Side-chain changes in a minibinder against an Acinetobacter Rap1a domain protein

The target is a Rap1a immunity protein domain-containing protein from Acinetobacter, and the binder is a helical minibinder of 74 residues. Nothing here has been assayed: all structures and effects on binding are computed predictions.

Target sequence: MKIKKIVLCLILIYMNTSSYSEPTIVEPESYCEIVKKIAYNAQSYRQNGAKYEVTIKKLQAAPEKLSASKRENNELVFRIVQYAYYIFPEYTNDELKNNAIEKYAIRSYSECLKKYG

Starting binder sequence: SLFKALVSIRKKLSDKMPLEVFMILFDLLQEPTAEKAKENLRQLRELYESGKISEEVFEAVAKLIEEYIEEEES

The site is mostly helical. The target's Tyr83, Tyr86, Ile87 and Tyr104, with Phe88 and Pro89 from a loop, offer aromatic and nonpolar surface, while Lys103, Arg107, Glu111 and Lys114 form a charged strip along one helix. The starting binder meets this site mainly with its first two helices. Each step makes one change to the incumbent, the best design so far, and is judged against it.

Should the binder carry T33S, its predicted affinity will hold about steady. The binder's Thr33 lies in a loop with no lasting contact to the target, and serine makes none either. The change keeps a hydroxyl and removes a methyl group that seems dispensable. A tie is not enough to replace the incumbent, so Thr33 stays.

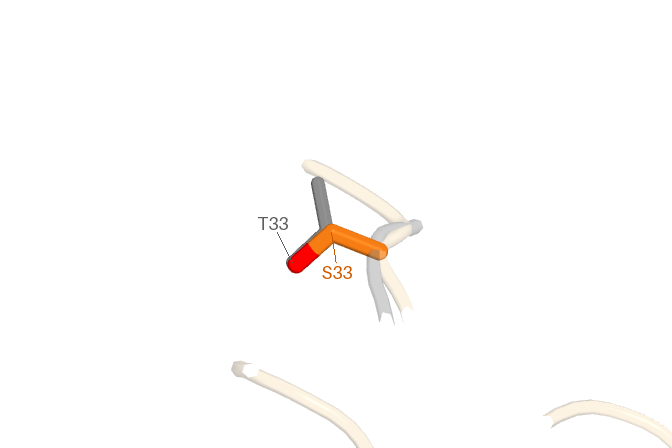
T33S, with no target residue near enough to draw; close-ups show the old side chain in gray, the new one in orange and target residues in blue. Only one of the repeated predictions is pictured each time, with dashes for its possible hydrogen bonds; the description keeps to bonds found in a majority of the models.

K36Q renders the binder far less sticky toward the target in the prediction. The binder's Lys36, in helix 3, sits near the target's Lys114, and removing one of two neighboring positive charges might seem helpful. Yet the glutamine variant cannot be placed on the target with confidence. The contacts do not explain this, and the change is dropped.

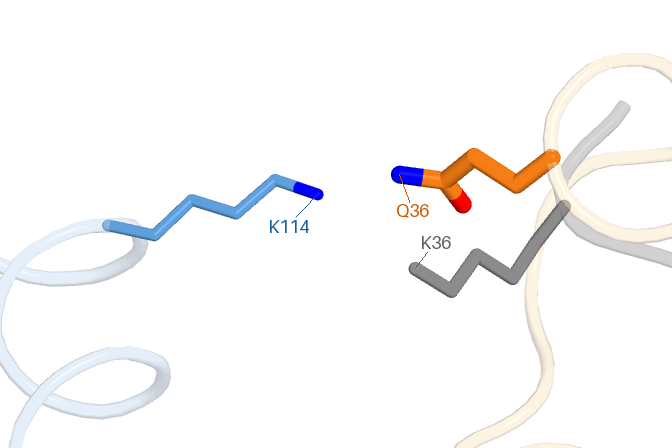
K36Q laid onto the earlier pose, beside the target's Lys114.

The computed binding call for L29E is a large loss. The binder's Leu29, in helix 2, rests against the target's Tyr83 and Ile87, whereas the glutamate variant has no reliable binding position. A likely reason is that a carboxylate fits poorly where it must shed water to lie against nonpolar groups. Leucine is kept.

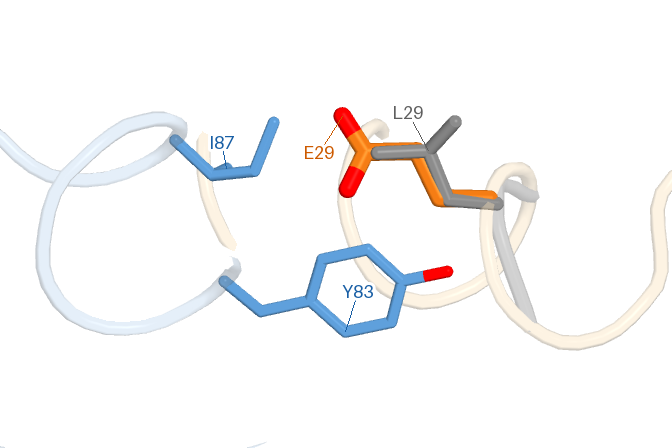
L29E laid onto the earlier pose, with the target's Tyr83 and Ile87.

Should the binder carry E73Y, its affinity is expected to stay much the same. Position 73 lies in helix 4, near the binder's C-terminus, and neither glutamate nor tyrosine holds a contact with the target. The added ring apparently has nothing to settle against, and the incumbent stands.

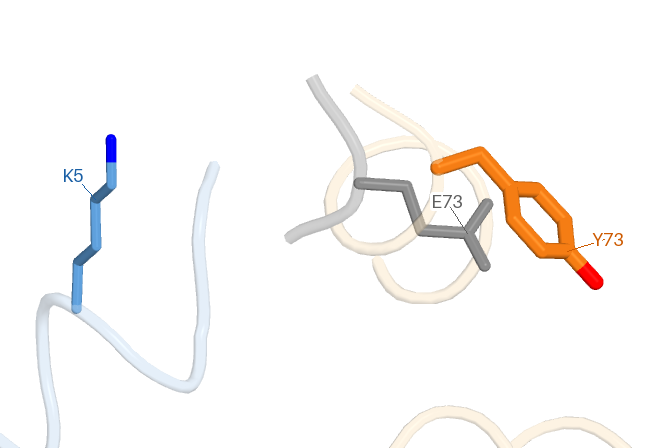
E73Y, with the target's Lys5.

F3R leaves the modelled binder much less sticky. From helix 1, the binder's Phe3 lies against the target's Gln82, Tyr83, Tyr86 and Ile87. With arginine, no convincing complex forms. A flat, nonpolar ring probably suits this tyrosine-rich patch better than a flexible chain with a charged tip, and Phe3 remains.

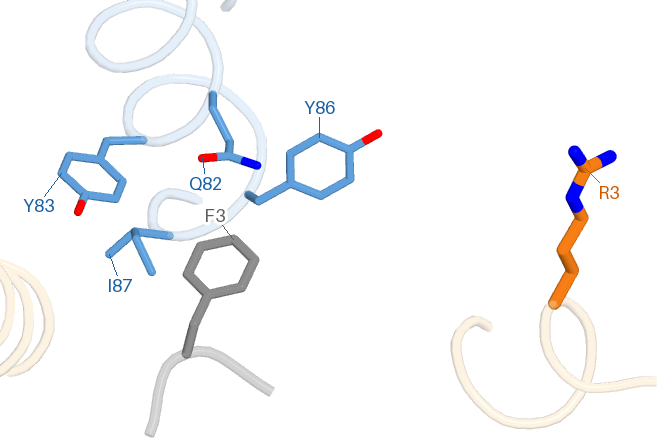
F3R laid onto the earlier pose, with the target's Gln82, Tyr83, Tyr86 and Ile87.

The predicted call for E31W is no real change. The binder's loop residue Glu31 sits near the target's Glu111, another negative charge. Tryptophan removes that pairing and leans on the target's Lys115, but the binder's Phe3 loses its contact with the target's Tyr86. These effects may cancel, or each may be small. The change is not adopted.

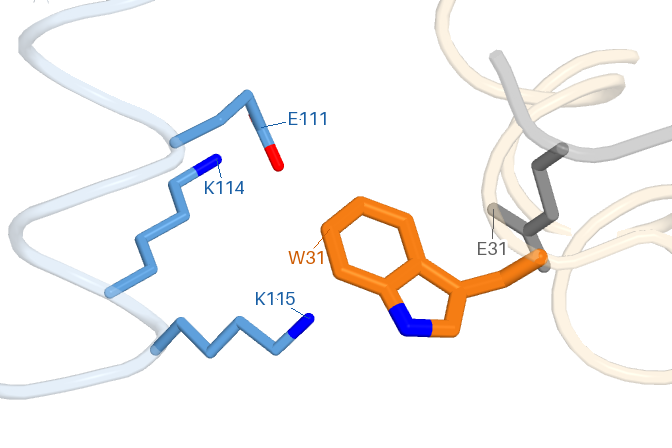
E31W, with the target's Glu111, Lys114 and Lys115.

Should the binder carry F26M, its predicted affinity will fall sharply. The binder's Phe26, in helix 2, nestles among the target's Tyr83, Phe88, Tyr104 and Arg107, while the methionine variant's placement is uncertain. Methionine is also hydrophobic, so the result suggests that this pocket needs the breadth and rigidity of a ring. The incumbent keeps Phe26.

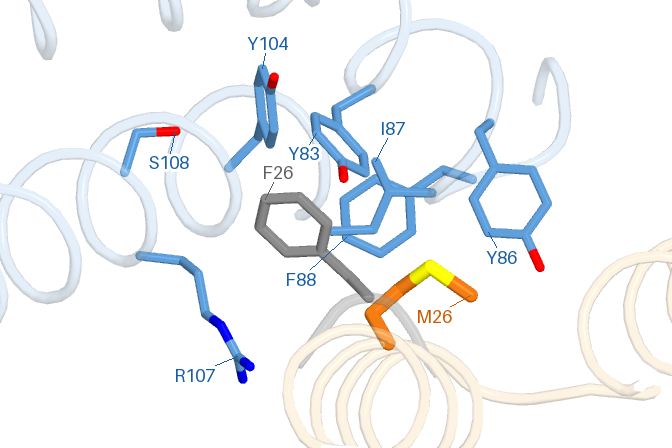
F26M among target residues including Tyr83, Phe88, Tyr104 and Arg107.

L19F makes the binder less sticky, as modelled. The binder's Leu19, early in helix 2, fits against the target's Phe88, Asn99, Ala100 and Lys103. Phenylalanine yields no trustworthy pose, perhaps because its larger, stiffer side chain cannot follow the surface that branched leucine fits. Leu19 stays.

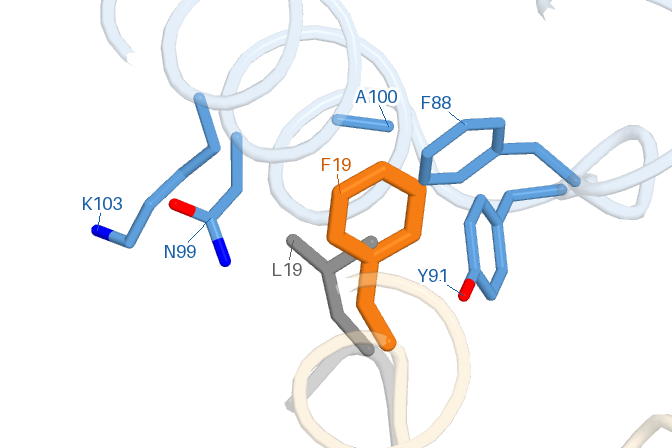
L19F laid onto the earlier pose, with the target's Phe88, Tyr91, Asn99, Ala100 and Lys103.

For F26E, the computed call is a heavy loss. The binder again gives up the ring that meets the target's Tyr83, Phe88, Tyr104 and Arg107, and no dependable arrangement emerges. Glutamate could in principle pair with that arginine, but nothing shows it doing so. Since both a nonpolar and a charged replacement fare badly, the missing ring is the likeliest shared cause. The change is set aside.

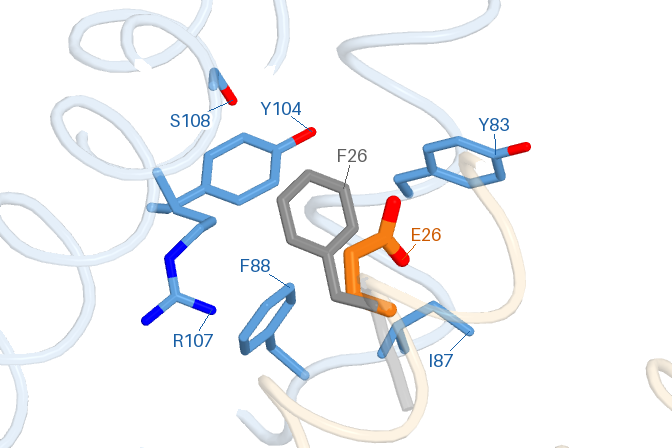
F26E laid onto the earlier pose, with target residues including Tyr83, Phe88, Tyr104 and Arg107.

With D27S, the binder's affinity is predicted to hold roughly level. The binder's Asp27, in helix 2, lies against the target's Arg107 and forms a salt bridge with it, but is also near the target's negative Glu111. Serine only grazes those two, while the backbone of the binder's Met23 gains a hydrogen bond to Arg107. That bond and the relief from repulsion may offset the lost bridge. The incumbent is unchanged.

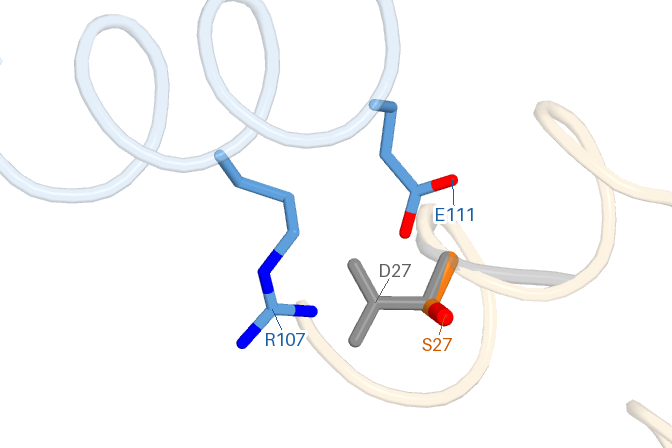
D27S, with the old binder laid onto the new pose beside the target's Arg107 and Glu111.

E73V renders the binder far less sticky in the prediction. The binder's Glu73 has no stable contact with the target, yet the valine variant cannot be positioned reliably, so the contacts offer no explanation. Valine's branching next to the backbone might disturb helix 4 in a way that tyrosine does not, but this is only a guess. Glu73 is retained.

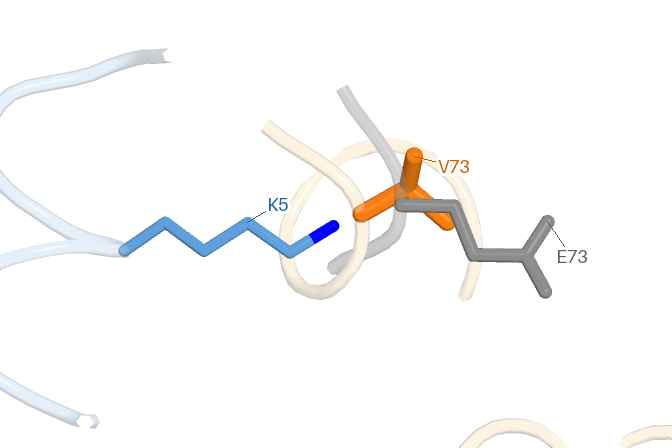
E73V laid onto the earlier pose, with the target's Lys5.

The modelled call for L29Y is a steep loss. Where the binder's leucine fits against the target's Tyr83 and Ile87, tyrosine leaves the complex ill defined. Taken with L29E, this suggests that the spot wants a nonpolar side chain of moderate size, with little tolerance for charge or extra bulk. Leu29 stays.

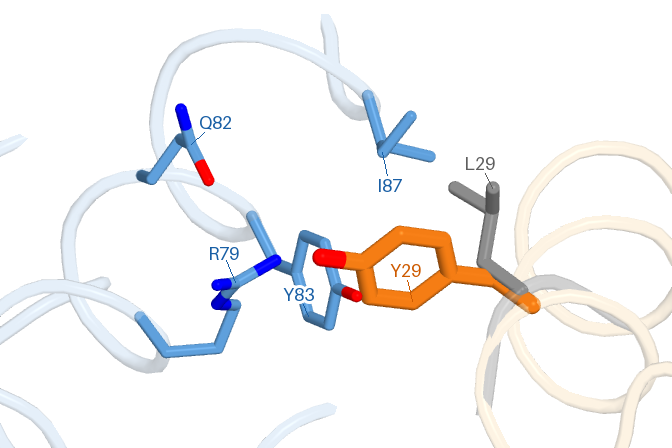
L29Y laid onto the earlier pose, with the target's Arg79, Gln82, Tyr83 and Ile87.

Should the binder carry F22P, its predicted affinity will rise. The binder's Phe22, in helix 2, touches the target's Phe88 and Pro89. Proline meets Ile87 and Phe88, and the binder shifts on the target. Its Ser14 now hydrogen-bonds to the backbone of the target's Glu90, and its Asp15 rests on the target's Tyr91 and bonds to the backbone of Thr92. Meanwhile, the binder's Phe26 loses contact with the target's Phe88.

Proline often disrupts helices because it has no backbone NH to donate, but it is better tolerated near their beginnings, as here. The smaller side chain plausibly lets the binder settle closer to the target's loop. This variant becomes the incumbent.

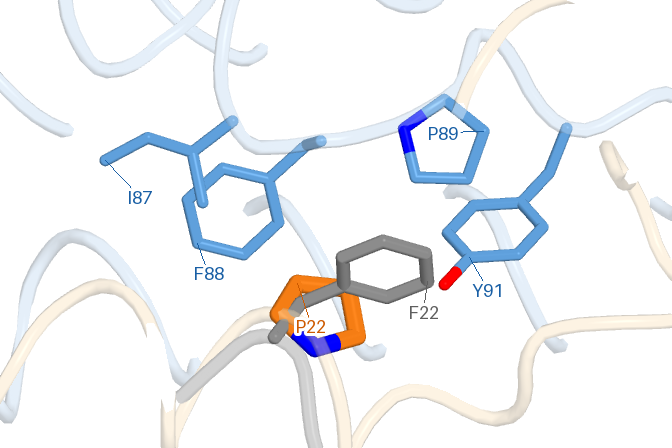
F22P, with the target's Ile87, Phe88, Pro89 and Tyr91.

K36E, added to F22P, makes the modelled binder far stickier. In the incumbent's shifted pose, the binder's Lys36 has no persistent partner on the target, whereas glutamate forms a salt bridge with the target's Lys114. Elsewhere, the binder's Phe3, Leu19 and Phe26 gain contacts with the target's Tyr83, Tyr91 and Phe88, respectively. The binder's Arg10 loses its hydrogen bond to the target's Tyr85 backbone and its contact with Phe88, and the bond from the binder's Ser14 to the target's Glu90 also goes.

The new charge pair probably anchors helix 3 and helps seat the nonpolar side chains. K36Q offers no opposite charge, but it is also made without Pro22, so the two steps are not a clean comparison. The design with both F22P and K36E becomes the incumbent.

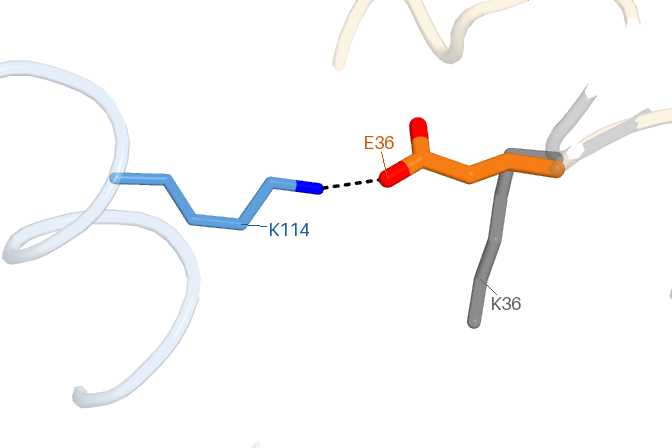
K36E, with the old binder laid onto the new pose beside the target's Lys114.

The predicted call for L25E is a large loss. In the incumbent, Leu25 of helix 2 lies against the target's Ile87, and with glutamate the binder finds no assured placement. As at position 29, the likely cost is putting a charge against nonpolar surface. Leu25 is kept.

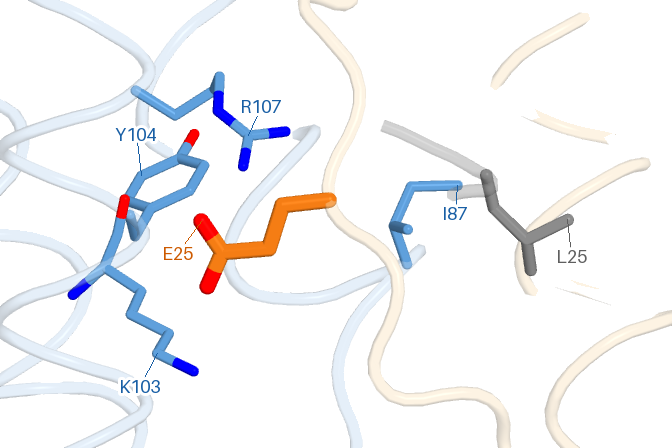
L25E laid onto the earlier pose, with the target's Ile87, Lys103, Tyr104 and Arg107.

Should the present incumbent carry L19F, its computed affinity will fall. The binder's Leu19 now touches the target's Phe88, Tyr91, Asn99, Ala100 and Lys103. Phenylalanine keeps Phe88, Ala100 and Lys103 but loses Tyr91 and Asn99, so the larger side chain reaches less of the site. A loss in both backgrounds suggests that leucine's shape matters, and the change is not kept.

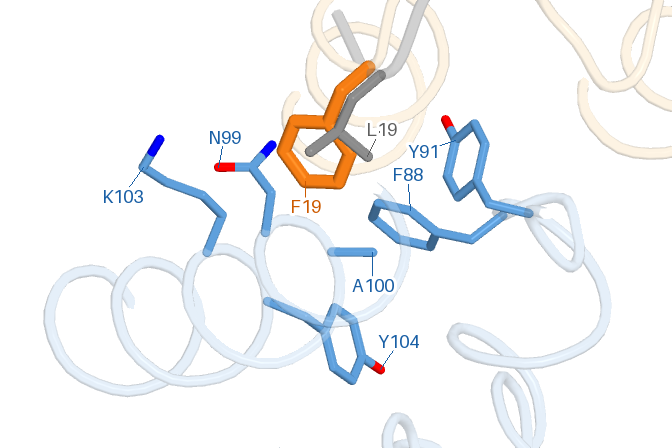
L19F, with the target's Phe88, Tyr91, Asn99, Ala100, Lys103 and Tyr104.

The best design of the series carries F22P and K36E. It ranks far above the start in predicted binding, and its interface is modelled with confidence.

Final binder sequence: SLFKALVSIRKKLSDKMPLEVPMILFDLLQEPTAEEAKENLRQLRELYESGKISEEVFEAVAKLIEEYIEEEES

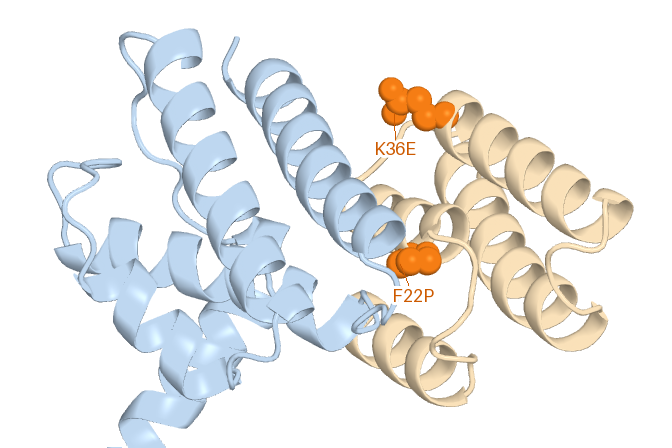
The final complex, with the target in pale blue, the binder in pale orange and the changed side chains, Pro22 and Glu36, as orange spheres.

Against this target, the predictions favor a closely fitted nonpolar face. They call for an aromatic ring at binder position 3, against the target's Gln82, Tyr83 and Tyr86, and another at position 26, among its Tyr83, Phe88, Tyr104 and Arg107. They prefer leucine at binder position 19, near the target's Phe88 and Ala100, and at positions 25 and 29, over its Ile87. They also favor a compact proline at position 22, beside the target's loop, and, with that proline present, a glutamate at position 36 to pair with the target's Lys114.

Binder positions 27, 31 and 33 accept the replacements tried without a predicted gain. The models argue against charge at positions 3, 25, 26 and 29, against losing the ring at 26, and against exchanging leucine for a larger ring at 19 or 29. They also disfavor glutamine at 36 in the starting design and valine at 73, so a position that does not pack against the target should not be assumed free to change.